The surface covered by this minibinder spanned helices, strands and loops, with charged side chains scattered among aromatic and aliphatic ones. It belonged to a protein-glutamate methylesterase from Bacteriovorax. All structures and outcomes here were computed, with binding judged from modelled interfaces and never measured.

Target sequence: MKHHKPHIKAIFVGASAGGVTALNALFKSLPENFTIPMIVVLHLGEHQFIPNAFYAPPGITLKEADEKEPIMPRHIYFAPADYHLLVEHDFTFSLSTEEKVQYARPSLDITMETAAEAYKSSLLGIVLTGANEDGAHGLWTIKQFKGLAITQDPRDAEYPTMPQAAFNKAKADYVMSIKEMSTFLAGLEGTL

Starting binder: MTLEEFLREYPQYEDEFYEWGWAPRPELGGLSRYQVLRQQHPGKTYFQIRRIAIADFLAEVEAR

Predicted starting complex, target first:
Amino acid sequence: MKHHKPHIKAIFVGASAGGVTALNALFKSLPENFTIPMIVVLHLGEHQFIPNAFYAPPGITLKEADEKEPIMPRHIYFAPADYHLLVEHDFTFSLSTEEKVQYARPSLDITMETAAEAYKSSLLGIVLTGANEDGAHGLWTIKQFKGLAITQDPRDAEYPTMPQAAFNKAKADYVMSIKEMSTFLAGLEGTL
Amino acid sequence: MTLEEFLREYPQYEDEFYEWGWAPRPELGGLSRYQVLRQQHPGKTYFQIRRIAIADFLAEVEAR
Repeated sequence: MKHHKPHIKAIFVGASAGGVTALNALFKSLPENFTIPMIVVLHLGEHQFIPNAFYAPPGITLKEADEKEPIMPRHIYFAPADYHLLVEHDFTFSLSTEEKVQYARPSLDITMETAAEAYKSSLLGIVLTGANEDGAHGLWTIKQFKGLAITQDPRDAEYPTMPQAAFNKAKADYVMSIKEMSTFLAGLEGTL
Repeated sequence: MTLEEFLREYPQYEDEFYEWGWAPRPELGGLSRYQVLRQQHPGKTYFQIRRIAIADFLAEVEAR
């Protein structure tokens, strides 16, 4: 094996409190040739996520995921407000309002669990800053399907609760600052 | 039963349920119980399958 470039076909990134700043820092550091699709769940309570609040790296489309849309290279997809975002086995999205209002906590977990089952060892899961424990079970599930797991270094996270809980549950493969993640992501495609 | 109802009534089983349902199992050819349920129930949603998983898990616990 050439050395240890995991074969990653999709990246999940989850965050809550502090997530806008953390995600923008990450996006600004992506190379413009970056092709791996990213699936983002940013849960800030009832506030609707708006993609225009985020830096769009050159050559990458930033949008909300649509029902039945295929997951394409050079895209960063955000889960829309008021829906759970699921990844299907045919690598398309589906949107569901089932168990929505009372169950915001599983929203990172649901996307992560369905993505893990679809992408298996080709999924990288990343849990960033946040004030609750959503994403901990999802990151554990990603590892059960042999995906790669990264949590933000709690010393780097504005709100360390979420990445710490995910690490404790899943024993992430790496603990990284945003800067370290940016370097790691740039190396995934192996053309440098 | 939804996951929220399950966790409210059976919080002591949260970690066990996740491991029971989602850990790959050699006896299932490397599949998880969730994956087997999905194969058995084509056309059911993720949430419907999870409700089936909860019912199956509780039946196993009750039989102990």

Below, residues numbered up to 64 are the binder's, and all higher numbers are the target's. At the start, binder helix 2 lay against the target's His137 and Trp140, helix 3 against Glu117 and Phe145, and helix 4 against Leu86, Ile110, Glu98 and Glu99.

The first step combined L3F, R38E and R51P, and scored below the starting design. Arg38 in helix 3 had paired with the target's Glu117, so glutamate there put like charges together. Proline, a poor fit for helices, removed Arg51's salt bridges to Glu98 and Glu99. Phe3 found the target's Pro106, but that apparently did not compensate.

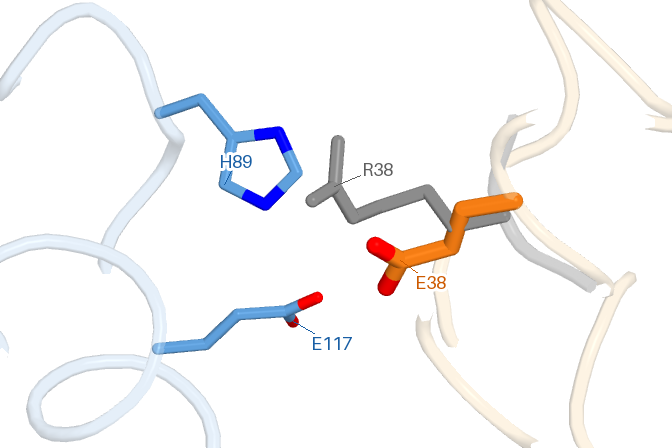
R38E beside the target's His89 and Glu117, with the old side chain gray, the new one orange and target residues blue. Throughout, dashed lines are the polar contacts of just the one model drawn; some don't hold up in repeat predictions, and the text doesn't count them.

P24S, T45K and Y46R gave a far poorer predicted binder, with no reliable pose. Tyr46 in helix 4 had packed against the target's Leu86, Ile110 and Thr114 while hydrogen bonding to Glu113, a double role that arginine would struggle to fill. The loop residues Pro24 and Thr45 had touched Gln144 and Glu98, so their replacement may also have mattered.

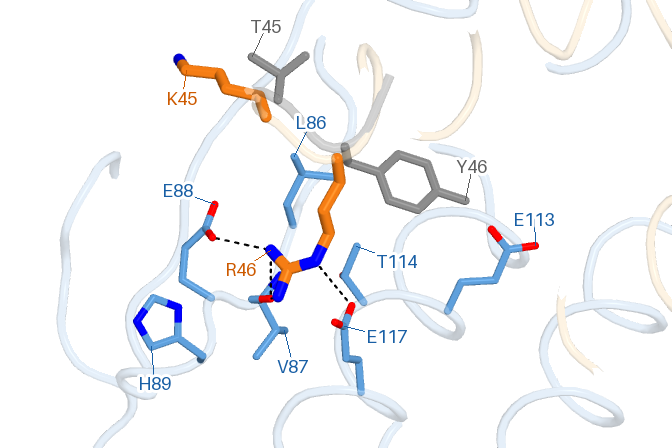
Y46R and T45K, with target residues including Leu86, Glu113 and Thr114.

With Y18Q, P24S and F47H, the design scored far below the start and again could not be placed confidently. Tyr18 in helix 2 had rested on the target's His137, and Phe47 in helix 4 on His84, Glu98, Glu99 and Ile110. More polar replacements plausibly weakened both patches.

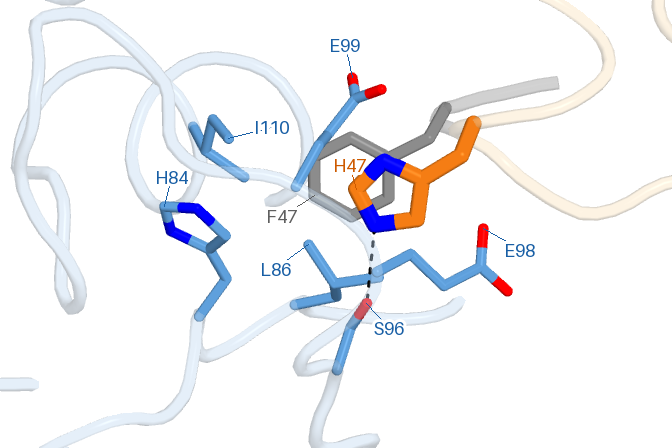
F47H near the target's His84, Glu98, Glu99 and Ile110.

Y18W, F47T and R51K also made a much poorer predicted binder. Its pose was too uncertain to read new contacts from. Lysine kept the charge at position 51 and tryptophan kept a ring at 18, which made the loss of Phe47's broad face a natural suspect, though an unproven one.

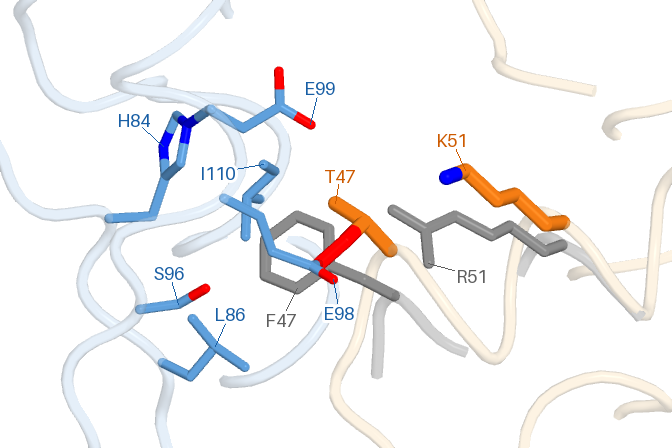
F47T and R51K with the target's His84, Glu98, Glu99 and Ile110.

The next step, E14R, A23G and Q35E, scored below the start. Glu14 in helix 2 had hydrogen bonded to the target's His137, which arginine only grazed, and Gly23 lost alanine's faint contacts. In helix 3, Glu35 kept glutamine's packing on Glu117 and Phe145 and added a salt bridge to Lys120, although it sat close to Glu117's like charge.

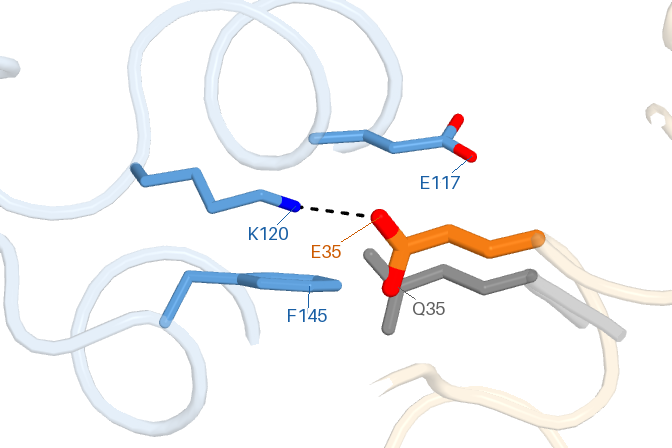
Q35E among the target's Glu117, Lys120 and Phe145.

E14S, S32L and Q35W produced a poorer predicted binder. The pose changed, and none of the new side chains held a consistent contact. Serine was probably too short to reach the target's His137, and tryptophan did not take over Gln35's place against Glu117 and Phe145.

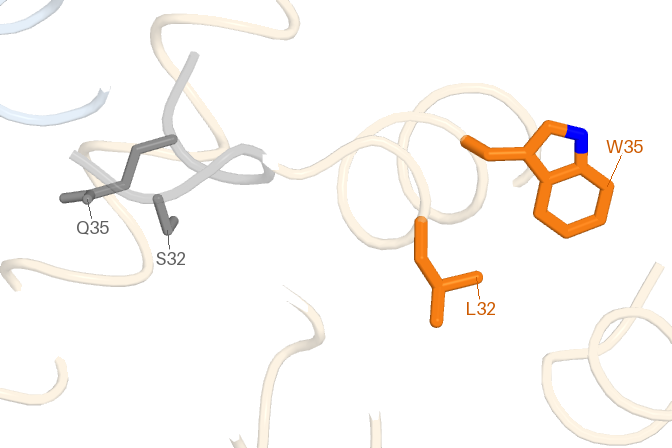
Q35W and S32L, with the old binder overlaid on the new pose and no target residue near enough to draw.

A design carrying T2I, D15N and R38Q scored below the start. Ile2 packed on the target's Glu99 as threonine had. Asp15 in helix 2 traded its salt bridge to Lys169 for asparagine's hydrogen bond, while Gln38 bonded to His89 and gave up Glu117. Tyr46 also lost Ile110. Neutral amides seemed weak substitutes for these charge pairs.

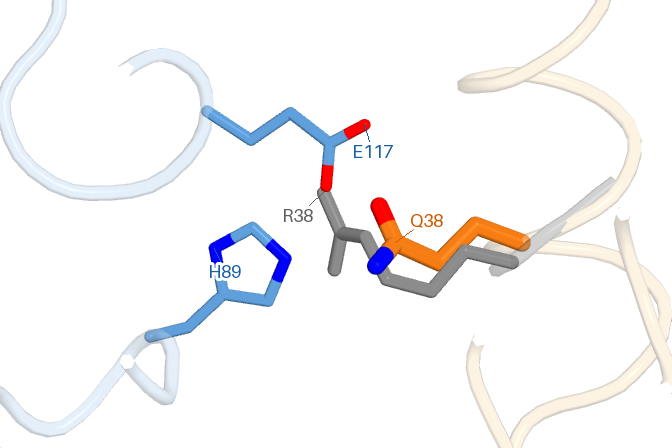
R38Q next to the target's His89 and Glu117.

After E4T, D15A and E19D, the score fell far below the start. Ala15 could not pair with the target's Lys169, and Asp19, one methylene shorter than glutamate, hardly reached Trp140. Thr4 in helix 1 merely brushed Lys100, Val101 and Gln102. The loosened hold of helix 2 was the likelier cause.

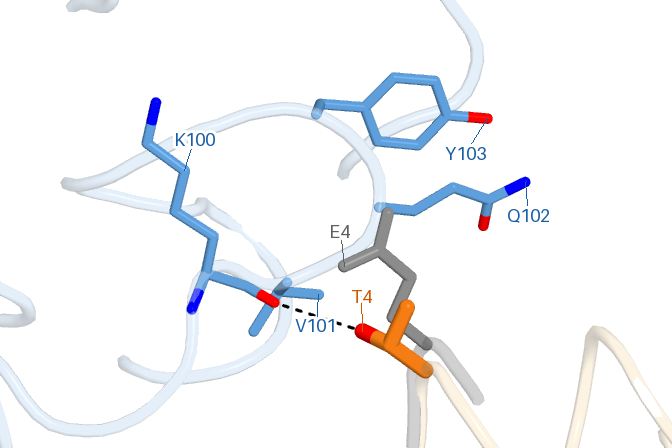
E4T beside the target's Lys100, Val101, Gln102 and Tyr103.

E14V, D15T and R51I yielded a far poorer predicted binder, without a dependable pose. The original residues had made polar links to the target's His137, Lys169, Glu98 and Glu99. Their replacements were uncharged and beta-branched, so they may have destabilized the helices as well as removing those links.

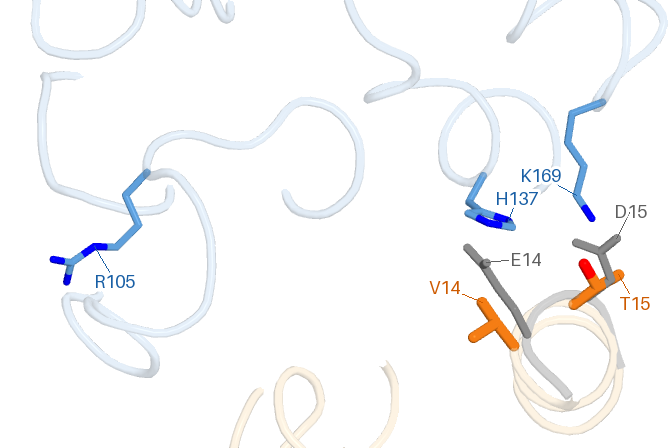
D15T and E14V with the target's Arg105, His137 and Lys169.

The combination of E14L, A23R and R38E scored below the start. Arg23 reached from its loop to pack on the target's Trp140, but Leu14 lost His137. Glu38 hydrogen bonded to His89, yet once more faced Glu117 with the same charge where there had been a salt bridge.

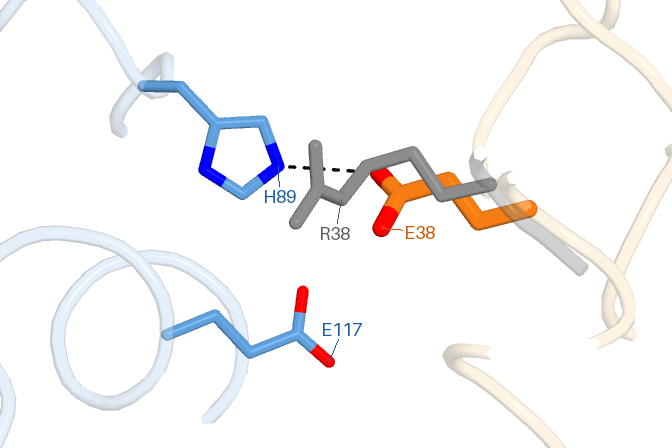
R38E with the target's His89 and Glu117.

E4F, E14Y and Y34K made a poorer predicted binder. Phe4 gained packing on the target's Tyr103, Lys34 in helix 3 turned a packing contact with Glu117 into a salt bridge, and Tyr18 gained contacts too. However, Tyr14 lay on His137 without glutamate's hydrogen bond, and Trp22 lost Trp140. With gains and losses so mixed, the contacts did not clearly explain the result.

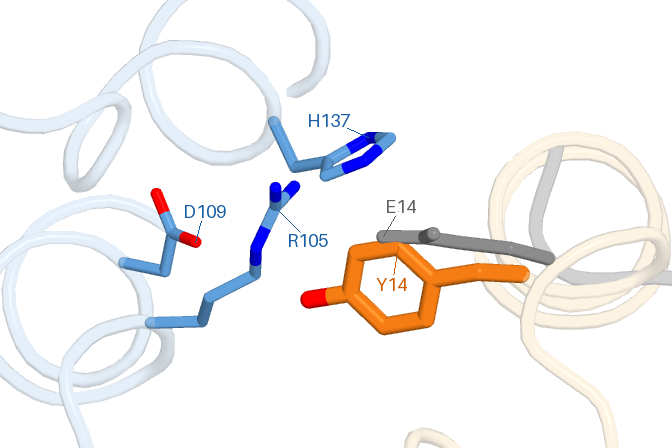
E14Y near the target's Arg105, Asp109 and His137.

Y18R, Q35E and R50L scored above the start, and this became the best design so far. Arg18 stayed on the target's His137 and added a salt bridge to Glu113, while Glu35 again paired with Lys120. Leu50 in helix 4 gave up arginine's bridge to Glu99, but the backbone of Leu3 and Glu4 now hydrogen bonded to that glutamate. Since Q35E had earlier appeared in a poorer design, its companions evidently mattered.

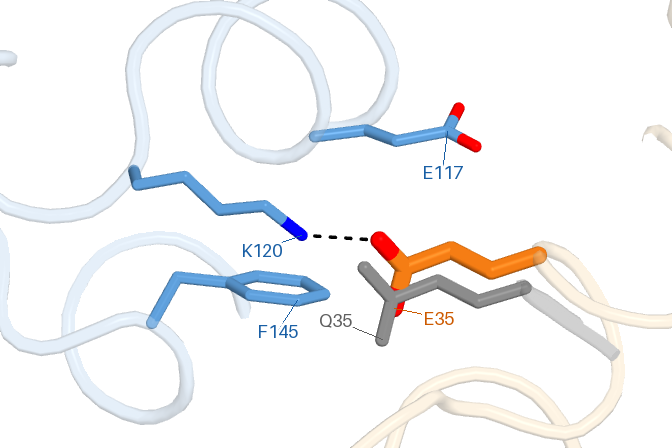
Q35E with the target's Glu117, Lys120 and Phe145.

On that background, E19V, P24Q and R51Q scored far below the best design so far. Glu19 had both packed on the target's Trp140 and paired with Lys169, and valine kept only the packing. Gln51 lost the bridge to Glu99, while Gln24 only skimmed the area around Gln144 where proline had packed.

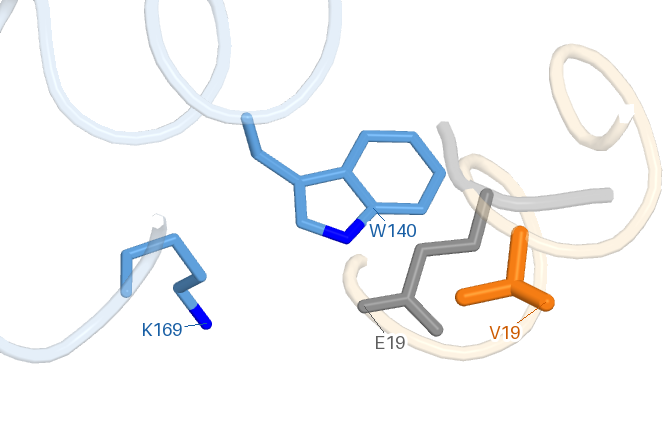
E19V beside the target's Trp140 and Lys169.

E19Q, F47L and R51V, on the same background, gave a much poorer predicted binder. The same salt bridges to the target's Lys169 and Glu99 disappeared. Leu47 still touched His84 and Ile110 but missed Ser96, Glu98 and Glu99, suggesting that hydrophobicity alone could not replace the ring's breadth.

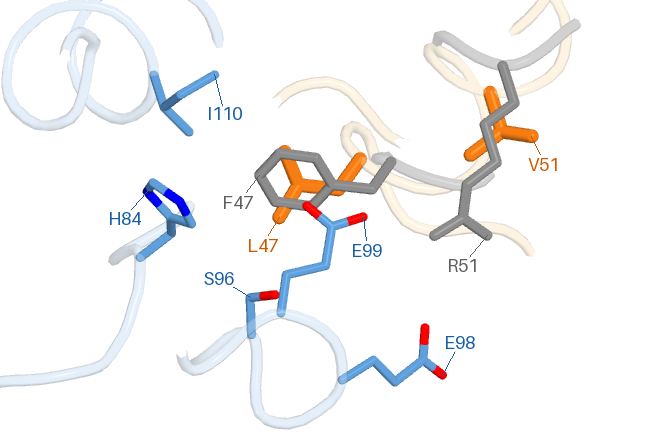
F47L and R51V with the target's His84, Ser96, Glu98, Glu99 and Ile110.

R18Y, S32N and L50R made a better predicted binder and were carried forward, along with Glu35, as the best design so far. Restored Tyr18 packed on the target's His137 without the Glu113 bridge. Arg50 regained Glu99 as the backbone bonds to it vanished, and Glu14 recovered its hydrogen bond to His137. In its loop, Asn32 touched Phe145 as lightly as serine had, so its contacts offered no explanation.

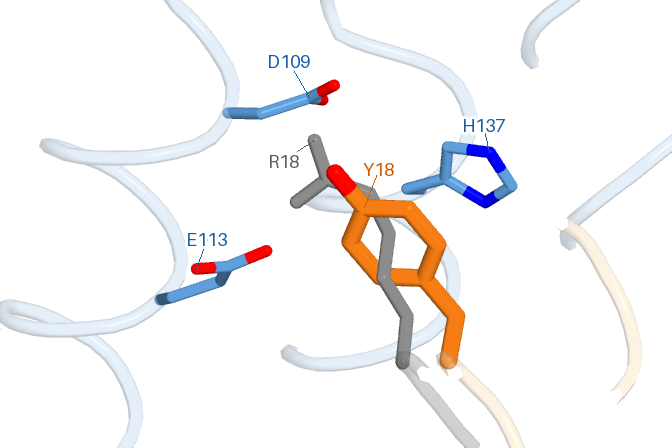
R18Y near the target's Asp109, Glu113 and His137.

L3F, Y18R and R50L then scored far below the best design so far. Arg18 bridged to the target's Glu113 again, and backbone bonds from Phe3 and Glu4 to Glu99 replaced Arg50's bridge. Trp22 lost its packing on Glu113, and Tyr46 lost Leu86. Arg18 and Leu50 had been part of an earlier improvement, so their effect probably depended on the surrounding sequence, which now included Phe3 and Asn32.

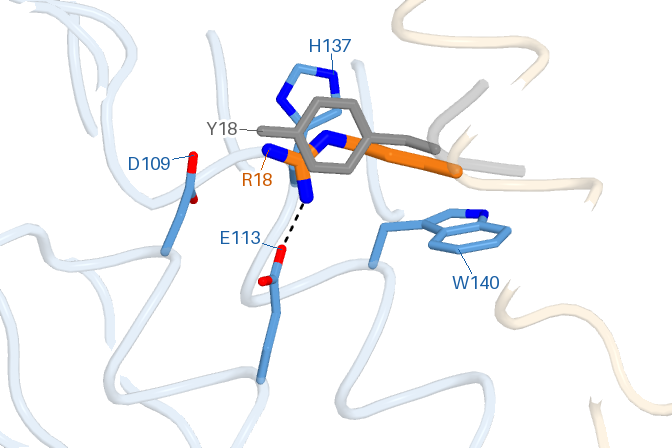
Y18R with the target's Asp109, Glu113, His137 and Trp140.

The overall best design was therefore the one from the R18Y, S32N and L50R step: MTLEEFLREYPQYEDEFYEWGWAPRPELGGLNRYEVLRQQHPGKTYFQIRRIAIADFLAEVEAR

It scored far above the start, with a confidently modelled interface, yet differed only by S32N and Q35E, neither of which was tested alone. Glu35 paired with the target's Lys120, and Trp22 now lay across Glu113, Trp140, Thr141 and Phe145.

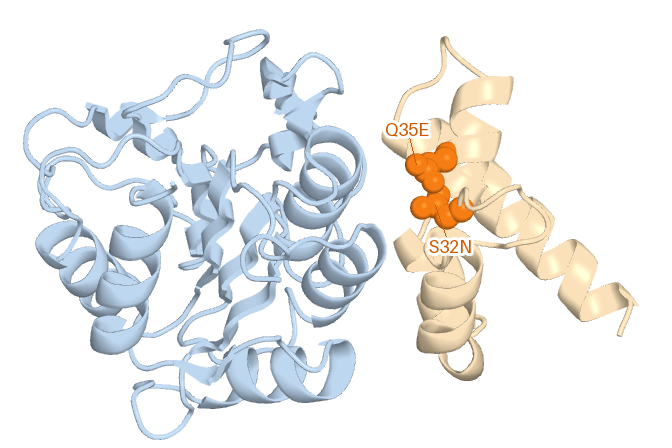
The final complex, target pale blue and binder pale orange, with side chains that differ from the start as orange spheres.

Since mutations always came in groups, the preferences at single positions are inferences. The predictions favored aromatic packing flanked by matched charges. On binder helix 4, that meant Tyr46 over the target's Leu86, Ile110 and Thr114 with a hydrogen bond to Glu113, Phe47 spread across His84 and its neighbours, and Arg51 facing Glu99. Arginine at 50 was in the best design, although leucine was tolerated in one setting. On helix 3, they favored Arg38 against Glu117 and Glu35 within reach of Lys120. On helix 2, they favored acids at 14, 15 and 19 toward His137, Lys169 and Trp140, with Trp22 alongside and tyrosine, or in some contexts arginine, at 18. The changes to avoid, by these predictions, were an acid or neutral amide at 38, neutralized or shortened acids on helix 2, and replacement of Pro24, Tyr46, Phe47 or Arg51.